Target, an N-acetyltransferase from Hyphomicrobiales: MGDFKRLGLSAPEPLSEAHDPAGFSSGKPAMDSWLRELAFHNQAYDFSRTFVICDQNGKVRAFYALCAGMILRKDATKKIAPHGSPSEIPVALLARLAVAEDLQGKGVGKALLSNALRNAASASQVVAFRAVMVDAIDDEASAFYRRFGFASTRISPMKLILPMQDIVASLNAAVAR

Starting design, a 76-residue minibinder: MLEKYHEVALEFKRLLRSLDSEEAARRLVEEVKREFSEEEIRELFRFFRENPIGLPVNGKPYLVQQYVDLFEEFYR

Predicted starting complex, target first:
């Protein structure tokens, strides 16, 4: 029952002028204001890429954003930073991920994160990323990401990372089944 | 004002092409001191702290947010 269509929702797609973010409400005002005020401008400058899930009227109901980032070798795990790694390790930053309040608890967030990880893995074939990294805003967000295999960095228990090889292995296992 | 802040991020990207990140940050702060008031600079640094901006330069990814503490240090 993770089918977006059954909830009247689009599949994730790149943010465009056809989408309406104005009424988006996740219960976290910082996420809401970022989407409404900054997401499109950041995308226009190639500072980040935003992907949205919309209802049939084009209103945004969930979104995530990806951008370039890095983690220092000293802050990474050995899985990310094996012997001989550079001092600055490239990562894909999952900068934002939010679901409208009335859609929470229905599997939308899990499906959206799966899409984000697939996109990051696809991008890593062109621009090398060792991992996907995320800042969990609170304990609930941290628990959500940990269920997908994200683990703490040495920076903070709320700054989480998932090695690209684990993402790719998970995607390959899903296809083989 | 959003465009001005984004143009500052692009200037940081330009500096990063030829300088290490500490030197680029120092130079950027010198430039913003000449162009912006103290209040505007405070707002600029808040904007960078709250708005993740990725800058790929010479095959290395930079995240402006991770440099805000350094910007503030050089501003003092």

The target site spans a helix (Trp34, Glu37, Leu38, His41, Asn42, Tyr45), strands (Cys67 to Met70, Glu88, Pro90, Leu93, Ala95, Arg96) and loops (Asp46, Phe47, Val127, Phe129). Both chains have a Phe47, so watch which is meant. All structures and binding effects here are computed, and none has been tested experimentally.

The first mutant puts asparagine in place of binder Leu10 and Tyr67, aspartate in place of Glu50 and histidine in place of Asn51. The starting design has no reliable placement on the target, so the old contacts are unknown. The predicted grip loosens. The mutant cannot be placed either, leaving no structural explanation.

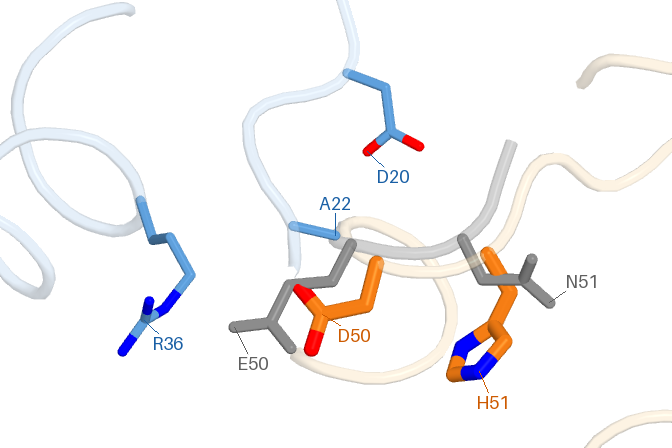
Binder Glu50Asp and Asn51His in superposed models with target Asp20, Ala22 and Arg36; old side chains are gray, new ones orange and target residues blue. These views use one predicted model apiece and draw its polar contacts as dashes; a bond that most other predictions lack is treated as absent in the text.

Next comes methionine in place of Ile53, in the starting binder's first strand. The computed verdict is destabilizing for binding. Methionine is more flexible and lacks isoleucine's beta branch, but there is no trustworthy interface to show whether that matters.

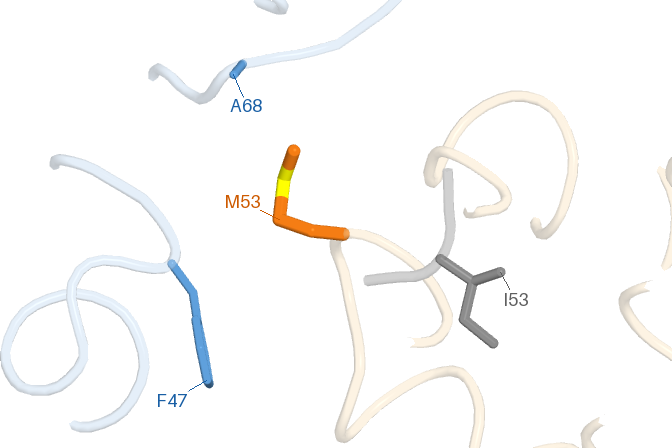
Binder Ile53Met in superposed models, with target Phe47 and Ala68.

Another mutant of the starting design has lysine in place of Glu7, tryptophan in place of Phe47, leucine in place of Pro52 and phenylalanine in place of Leu55. Predicted affinity is diminished. Docking remains uncertain, and no single substitution can be blamed.

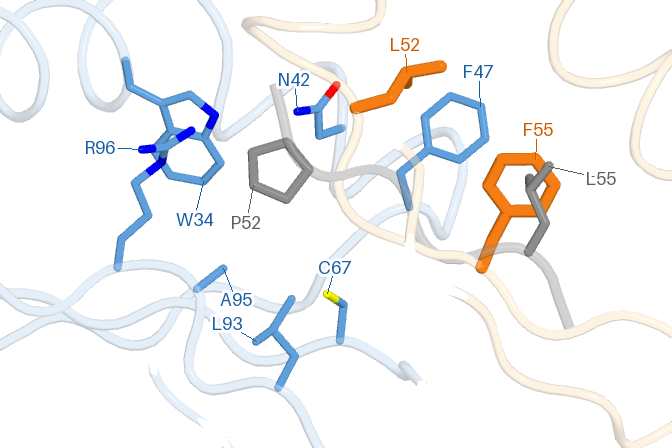
Binder Pro52Leu and Leu55Phe, with target Trp34, Asn42, Phe47 and Leu93.

Now take phenylalanine in place of binder Leu10, in the first helix, and aspartate in place of Tyr62, in the second strand. The pair is predicted to disfavor binding, so the starting design stays. Again there are no dependable contacts to interpret.

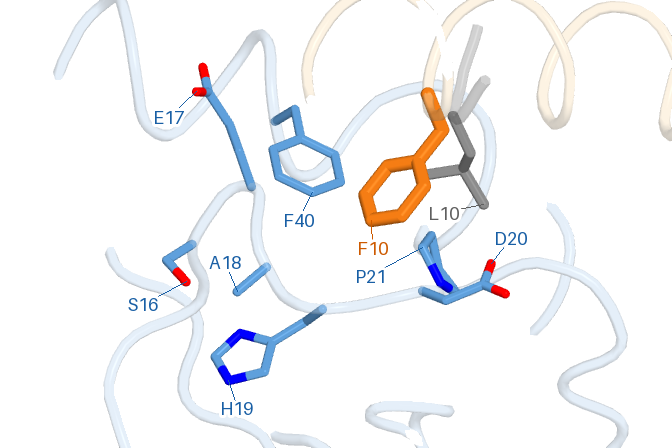
Binder Leu10Phe in superposed models, with target Ser16 to Pro21 and Phe40.

Arginine in place of Glu11 reverses a charge on the binder's first helix. Following this substitution, the modeled complex is more stable, and the mutant becomes the current lead. It has a defined position on the target, yet Arg11 makes no lasting contact there, so the benefit may be indirect.

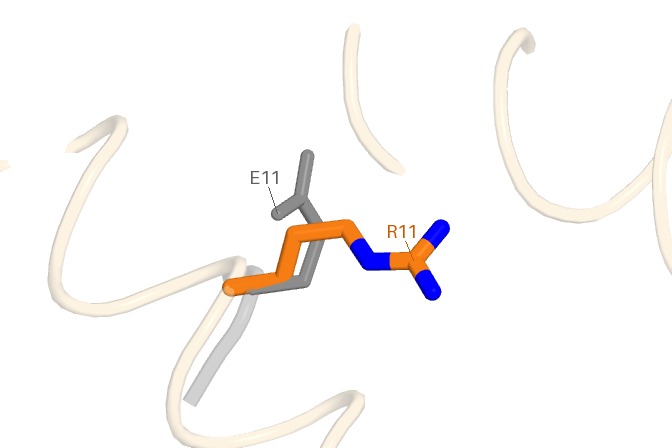
Binder Glu11Arg, with no target residue close enough to draw.

The current lead receives isoleucine in place of Leu2, arginine in place of His6 and lysine in place of Gln66. Leu2 rests on target Leu38, while His6 hydrogen bonds to target Asn42 and lies against Tyr45 and Phe47. Gln66 touches target Met70 and hydrogen bonds to its backbone. If these substitutions go ahead, the current lead is expected to remain by far the better binder. The mutant has no clear binding mode, perhaps because long, charged side chains cannot reproduce those fitted hydrogen bonds.

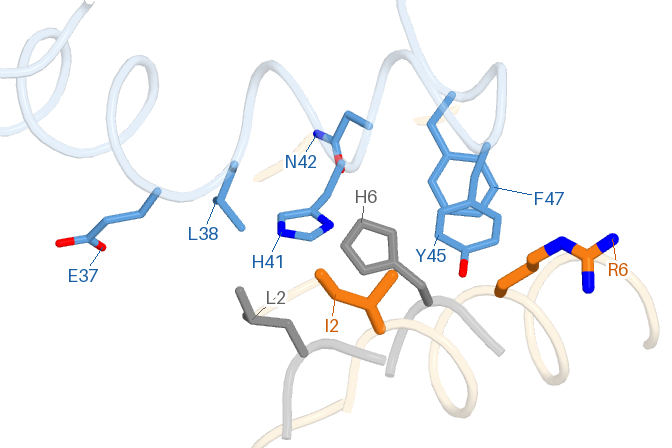
Binder His6Arg and Leu2Ile, with target Leu38, Asn42, Tyr45 and Phe47.

The binder is next altered by serine in place of Glu50, alanine in place of Pro52 and glutamate in place of Pro61. The backbones of Glu50 and Pro52 hydrogen bond to target Arg96 and Asn42, respectively. Pro52 also nestles against target Trp34, Ala95 and Arg96, and Pro61 against target Ala68, Gly69 and Pro90. The predicted grip is greatly loosened. No convincing placement survives; losing both prolines plausibly costs backbone rigidity as well as nonpolar contact.

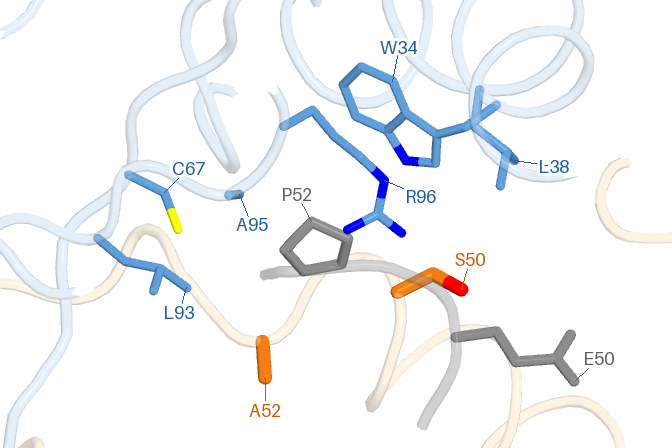
Binder Pro52Ala and Glu50Ser in superposed models, with target Trp34, Leu38, Ala95 and Arg96.

Consider tyrosine in place of binder Ser21, with phenylalanine in place of Pro52, Tyr62 and Leu63. Ser21 has no regular partner, Pro52 sits as just described, Tyr62 grazes target Ala68, and Leu63 leans on target Leu93. The computed verdict is strongly destabilizing for binding. Docking becomes uncertain, possibly because the larger rings crowd the interface.

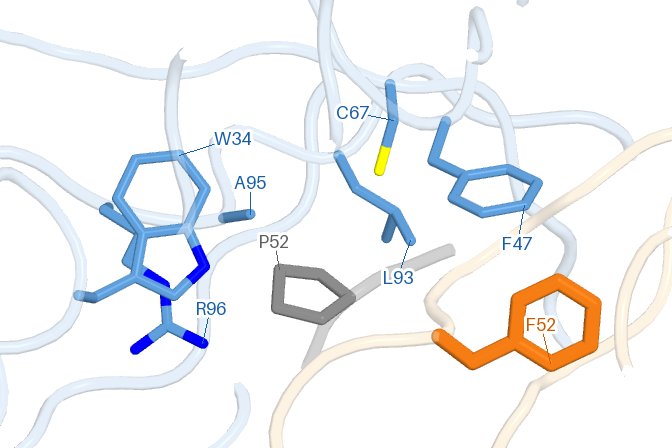
Binder Pro52Phe, with target Trp34, Leu93, Ala95 and Arg96.

Back on the binder's first helix, tyrosine goes in place of Leu2 and phenylalanine in place of His6, the partners of target Leu38 and of Asn42, Tyr45 and Phe47, respectively. Predicted affinity improves, making this the current lead. Tyr2 keeps the Leu38 contact. Phe6 gives up histidine's hydrogen bond but spreads over target Leu38, His41, Asn42, Tyr45 and Phe47. Broader packing on this largely nonpolar patch probably outweighs the lost bond, though neither substitution is tested alone.

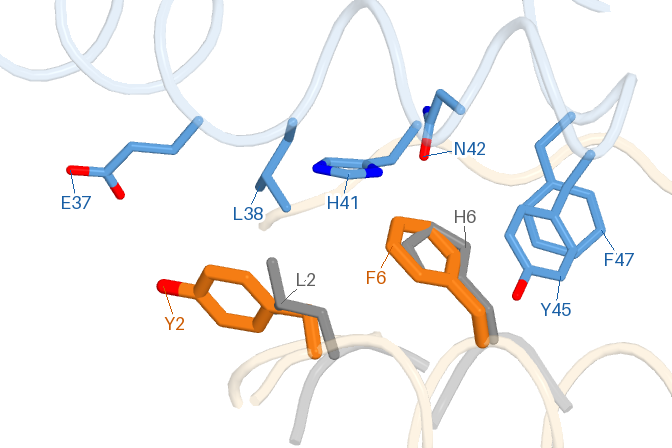
Binder His6Phe and Leu2Tyr, with target Leu38, His41, Asn42, Tyr45 and Phe47.

The binder's strands then take methionine in place of Ile53, isoleucine in place of Pro56 and glutamine in place of Leu63. Ile53 touches target Phe47, Pro56 has no consistent partner, and Leu63 touches target Leu93. The combination is predicted to favor binding strongly and becomes the current lead.

Met53 stays on target Phe47, Ile56 reaches Val127, and Gln63 keeps Leu93 while hydrogen bonding to the target's Ala68 backbone. Binder Pro61 trades target Gly69 for Val127, and Pro52 leaves target Trp34. The added nonpolar contact and hydrogen bond are plausible contributors. Met53 alone fared worse in the starting design, so it may be a passenger or depend on context.

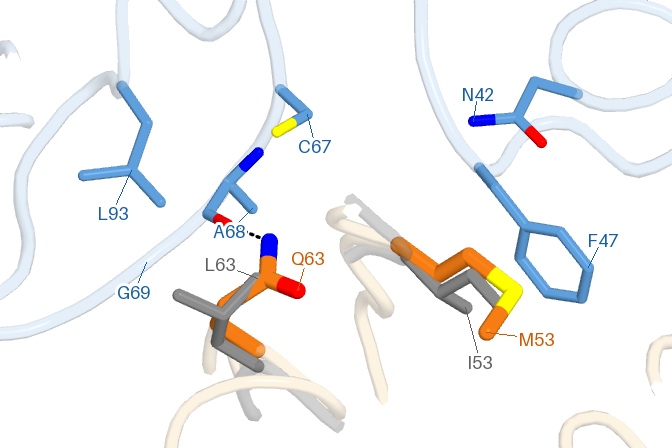
Binder Leu63Gln and Ile53Met, with target Phe47, Ala68 and Leu93.

Methionine in place of binder Tyr5 changes a first-helix residue with no persistent target contact. Following the substitution, the modeled complex is about equally stable, and the current lead is kept. Met5 finds no partner either, which likely explains the indifference.

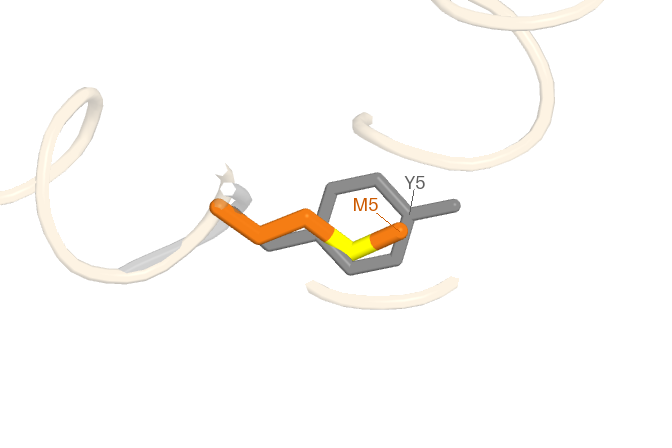
Binder Tyr5Met, with no target residue close enough to draw.

The next mutant has arginine in place of binder Met53 and lysine in place of Gly54. Met53 lies against target Phe47, and Gly54 shares a backbone-to-backbone hydrogen bond with it. If this goes ahead, the current lead is predicted to be much the better binder. The mutant has no reliable placement, suggesting that bulky, charged side chains disrupt the close backbone pairing.

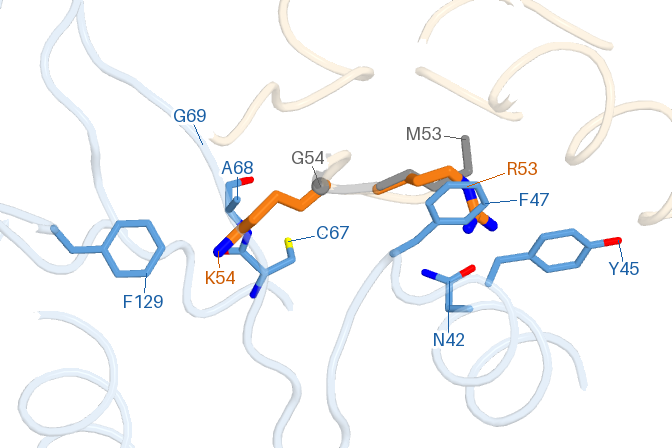
Binder Met53Arg and Gly54Lys in superposed models, with target Tyr45, Phe47, Ala68 and Phe129.

Here the binder gets isoleucine in place of its own Phe47, phenylalanine in place of Gly54 and lysine in place of Gln65. Binder Phe47 contacts target Leu38, Gly54 pairs with target Phe47, and Gln65 has no stable partner. The computed grip loosens sharply, and the binding mode is no longer defined. Position 54 may lack room for a large side chain of any chemistry, although removing the ring beside Leu38 could also matter.

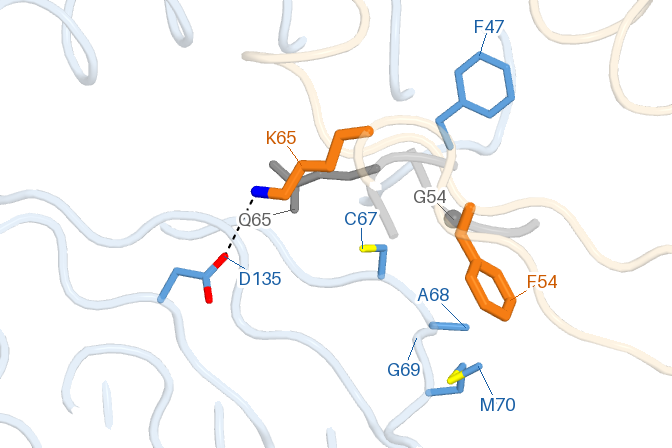
Binder Gly54Phe and Gln65Lys, with target Phe47, Cys67 to Met70 and Asp135.

Next are aspartate in place of binder Glu3, isoleucine in place of Leu10, valine in place of Leu55 and proline in place of Ile56. On the target, Glu3 brushes Tyr45, Leu10 covers Tyr45 and Phe47, Leu55 meets Phe47, and Ile56 meets Val127. The modeled verdict is strongly destabilizing for binding.

Asp3 only skims target His41 and Val55 retains target Phe47, but Ile10 keeps just Tyr45 and Pro56 loses Val127. Binder Pro61 shifts from target Val127 and Phe129 to Gly69, while Tyr67 picks up target Met70. Thinner hydrophobic coverage of target Phe47 and Val127 is the likely cost.

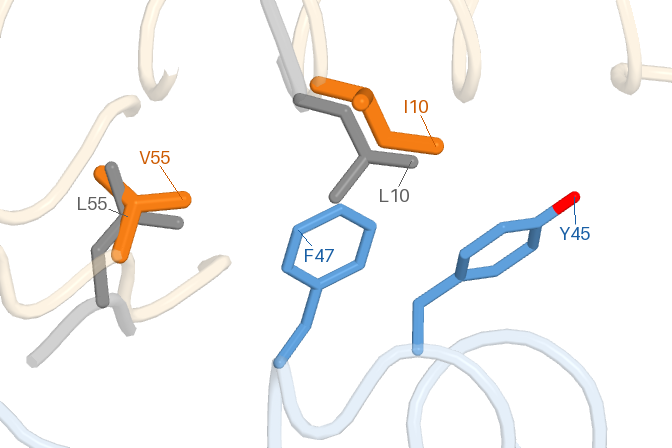
Binder Leu10Ile and Leu55Val, with target Tyr45 and Phe47.

Another mutant carries alanine in place of binder Val8, phenylalanine in place of Leu10, and threonine in place of Ser18 and Pro61. Val8 and Ser18 make no lasting target contact; Leu10 touches target Tyr45 and Phe47, and Pro61 target Pro90, Val127 and Phe129. Predicted affinity improves, and this becomes the current lead.

Ala8 and Thr18 remain without partners, and Phe10 meets both target rings. Thr61 sits against target Ala68 and Pro90 and hydrogen bonds to the Gly69 backbone. Aromatic packing and threonine's ability to donate a hydrogen bond could both help. Phe10 also appeared in an early losing mutant, alongside Asp62, so its own contribution is unresolved.

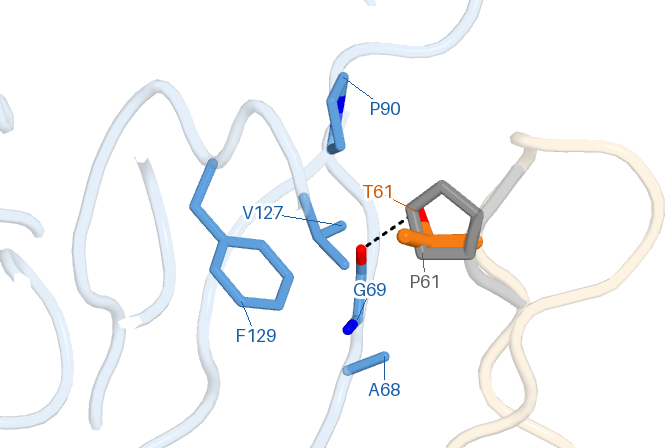
Binder Pro61Thr, with target Ala68, Gly69, Pro90, Val127 and Phe129.

Lysine in place of binder Glu7 reverses a charge that just grazes target Tyr45. Its predicted influence on binding is roughly neutral, and it is not carried forward. Lys7 makes the same glancing contact, while binder Pro52 gains target Leu93. Charge seems to matter little at this edge.

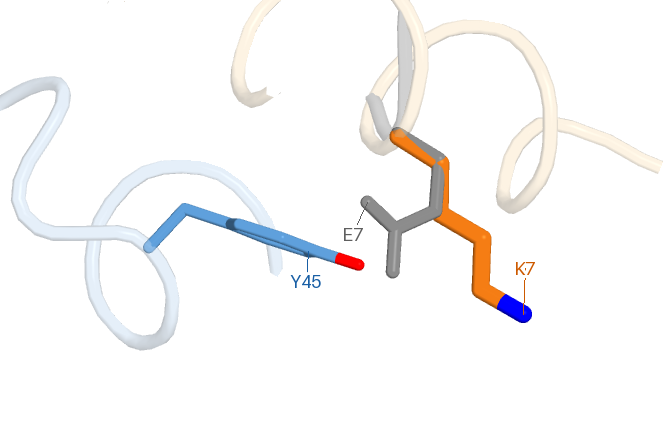
Binder Glu7Lys, with target Tyr45.

Arginine in place of Glu43 reverses a charge on the binder's third helix, at a position with no regular target partner. Following the substitution, the modeled complex is about as stable, so the current lead stands. Arg43 also stays out of contact, probably the reason little changes, although binder Pro52 gains target Leu93 and loses its hydrogen bond to Asn42.

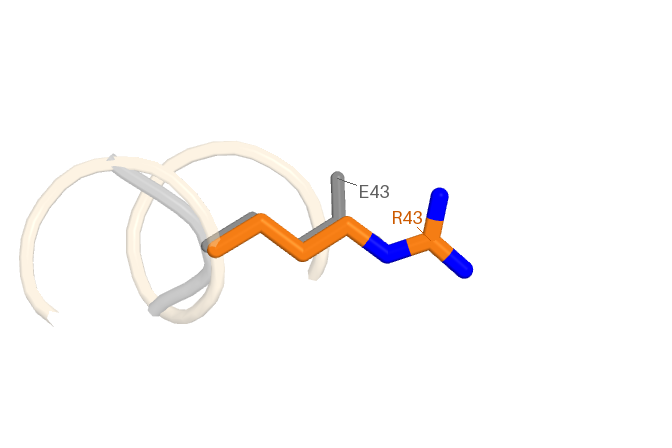
Binder Glu43Arg, with no target residue close enough to draw.

The overall best design carries Tyr2, Phe6, Ala8, Phe10, Arg11, Thr18, Met53, Ile56, Thr61 and Gln63. It has a confidently modeled interface and is predicted to bind far better than the start.

Final sequence: MYEKYFEAAFRFKRLLRTLDSEEAARRLVEEVKREFSEEEIRELFRFFRENPMGLIVNGKTYQVQQYVDLFEEFYR

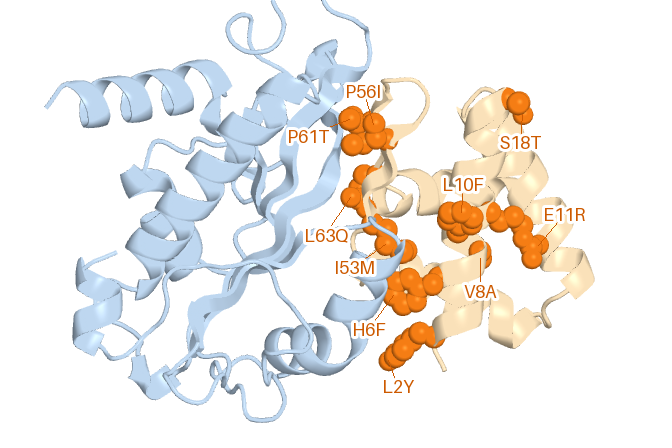
The final complex, with the target pale blue, the binder pale orange and side chains that differ from the start as orange spheres.

Against this target, the predictions favor nonpolar cover over Leu38, Tyr45 and Phe47. The binder supplies it through aromatic side chains at 2, 6, 10 and 47, supported by Ala9, Met53 and Leu55, with an aliphatic side chain at 56 reaching target Val127. They also favor neutral polar side chains along the target's strand, where binder Thr61, Gln63 and Gln66 hydrogen bond to the backbones of Gly69, Ala68 and Met70. Binder Tyr2 also bonds to target Glu37, Asn51 bonds to target Trp34 and Asn42, and Lys60 forms a salt bridge with target Glu88.

The models favor keeping binder Pro52 and Gly54, and avoiding positive charge at 6, 53 and 66, bulk at 54, and substitutions that uncover target Phe47 or Val127. Most of these preferences come from combined substitutions, so they are firmer for each patch than for any single residue.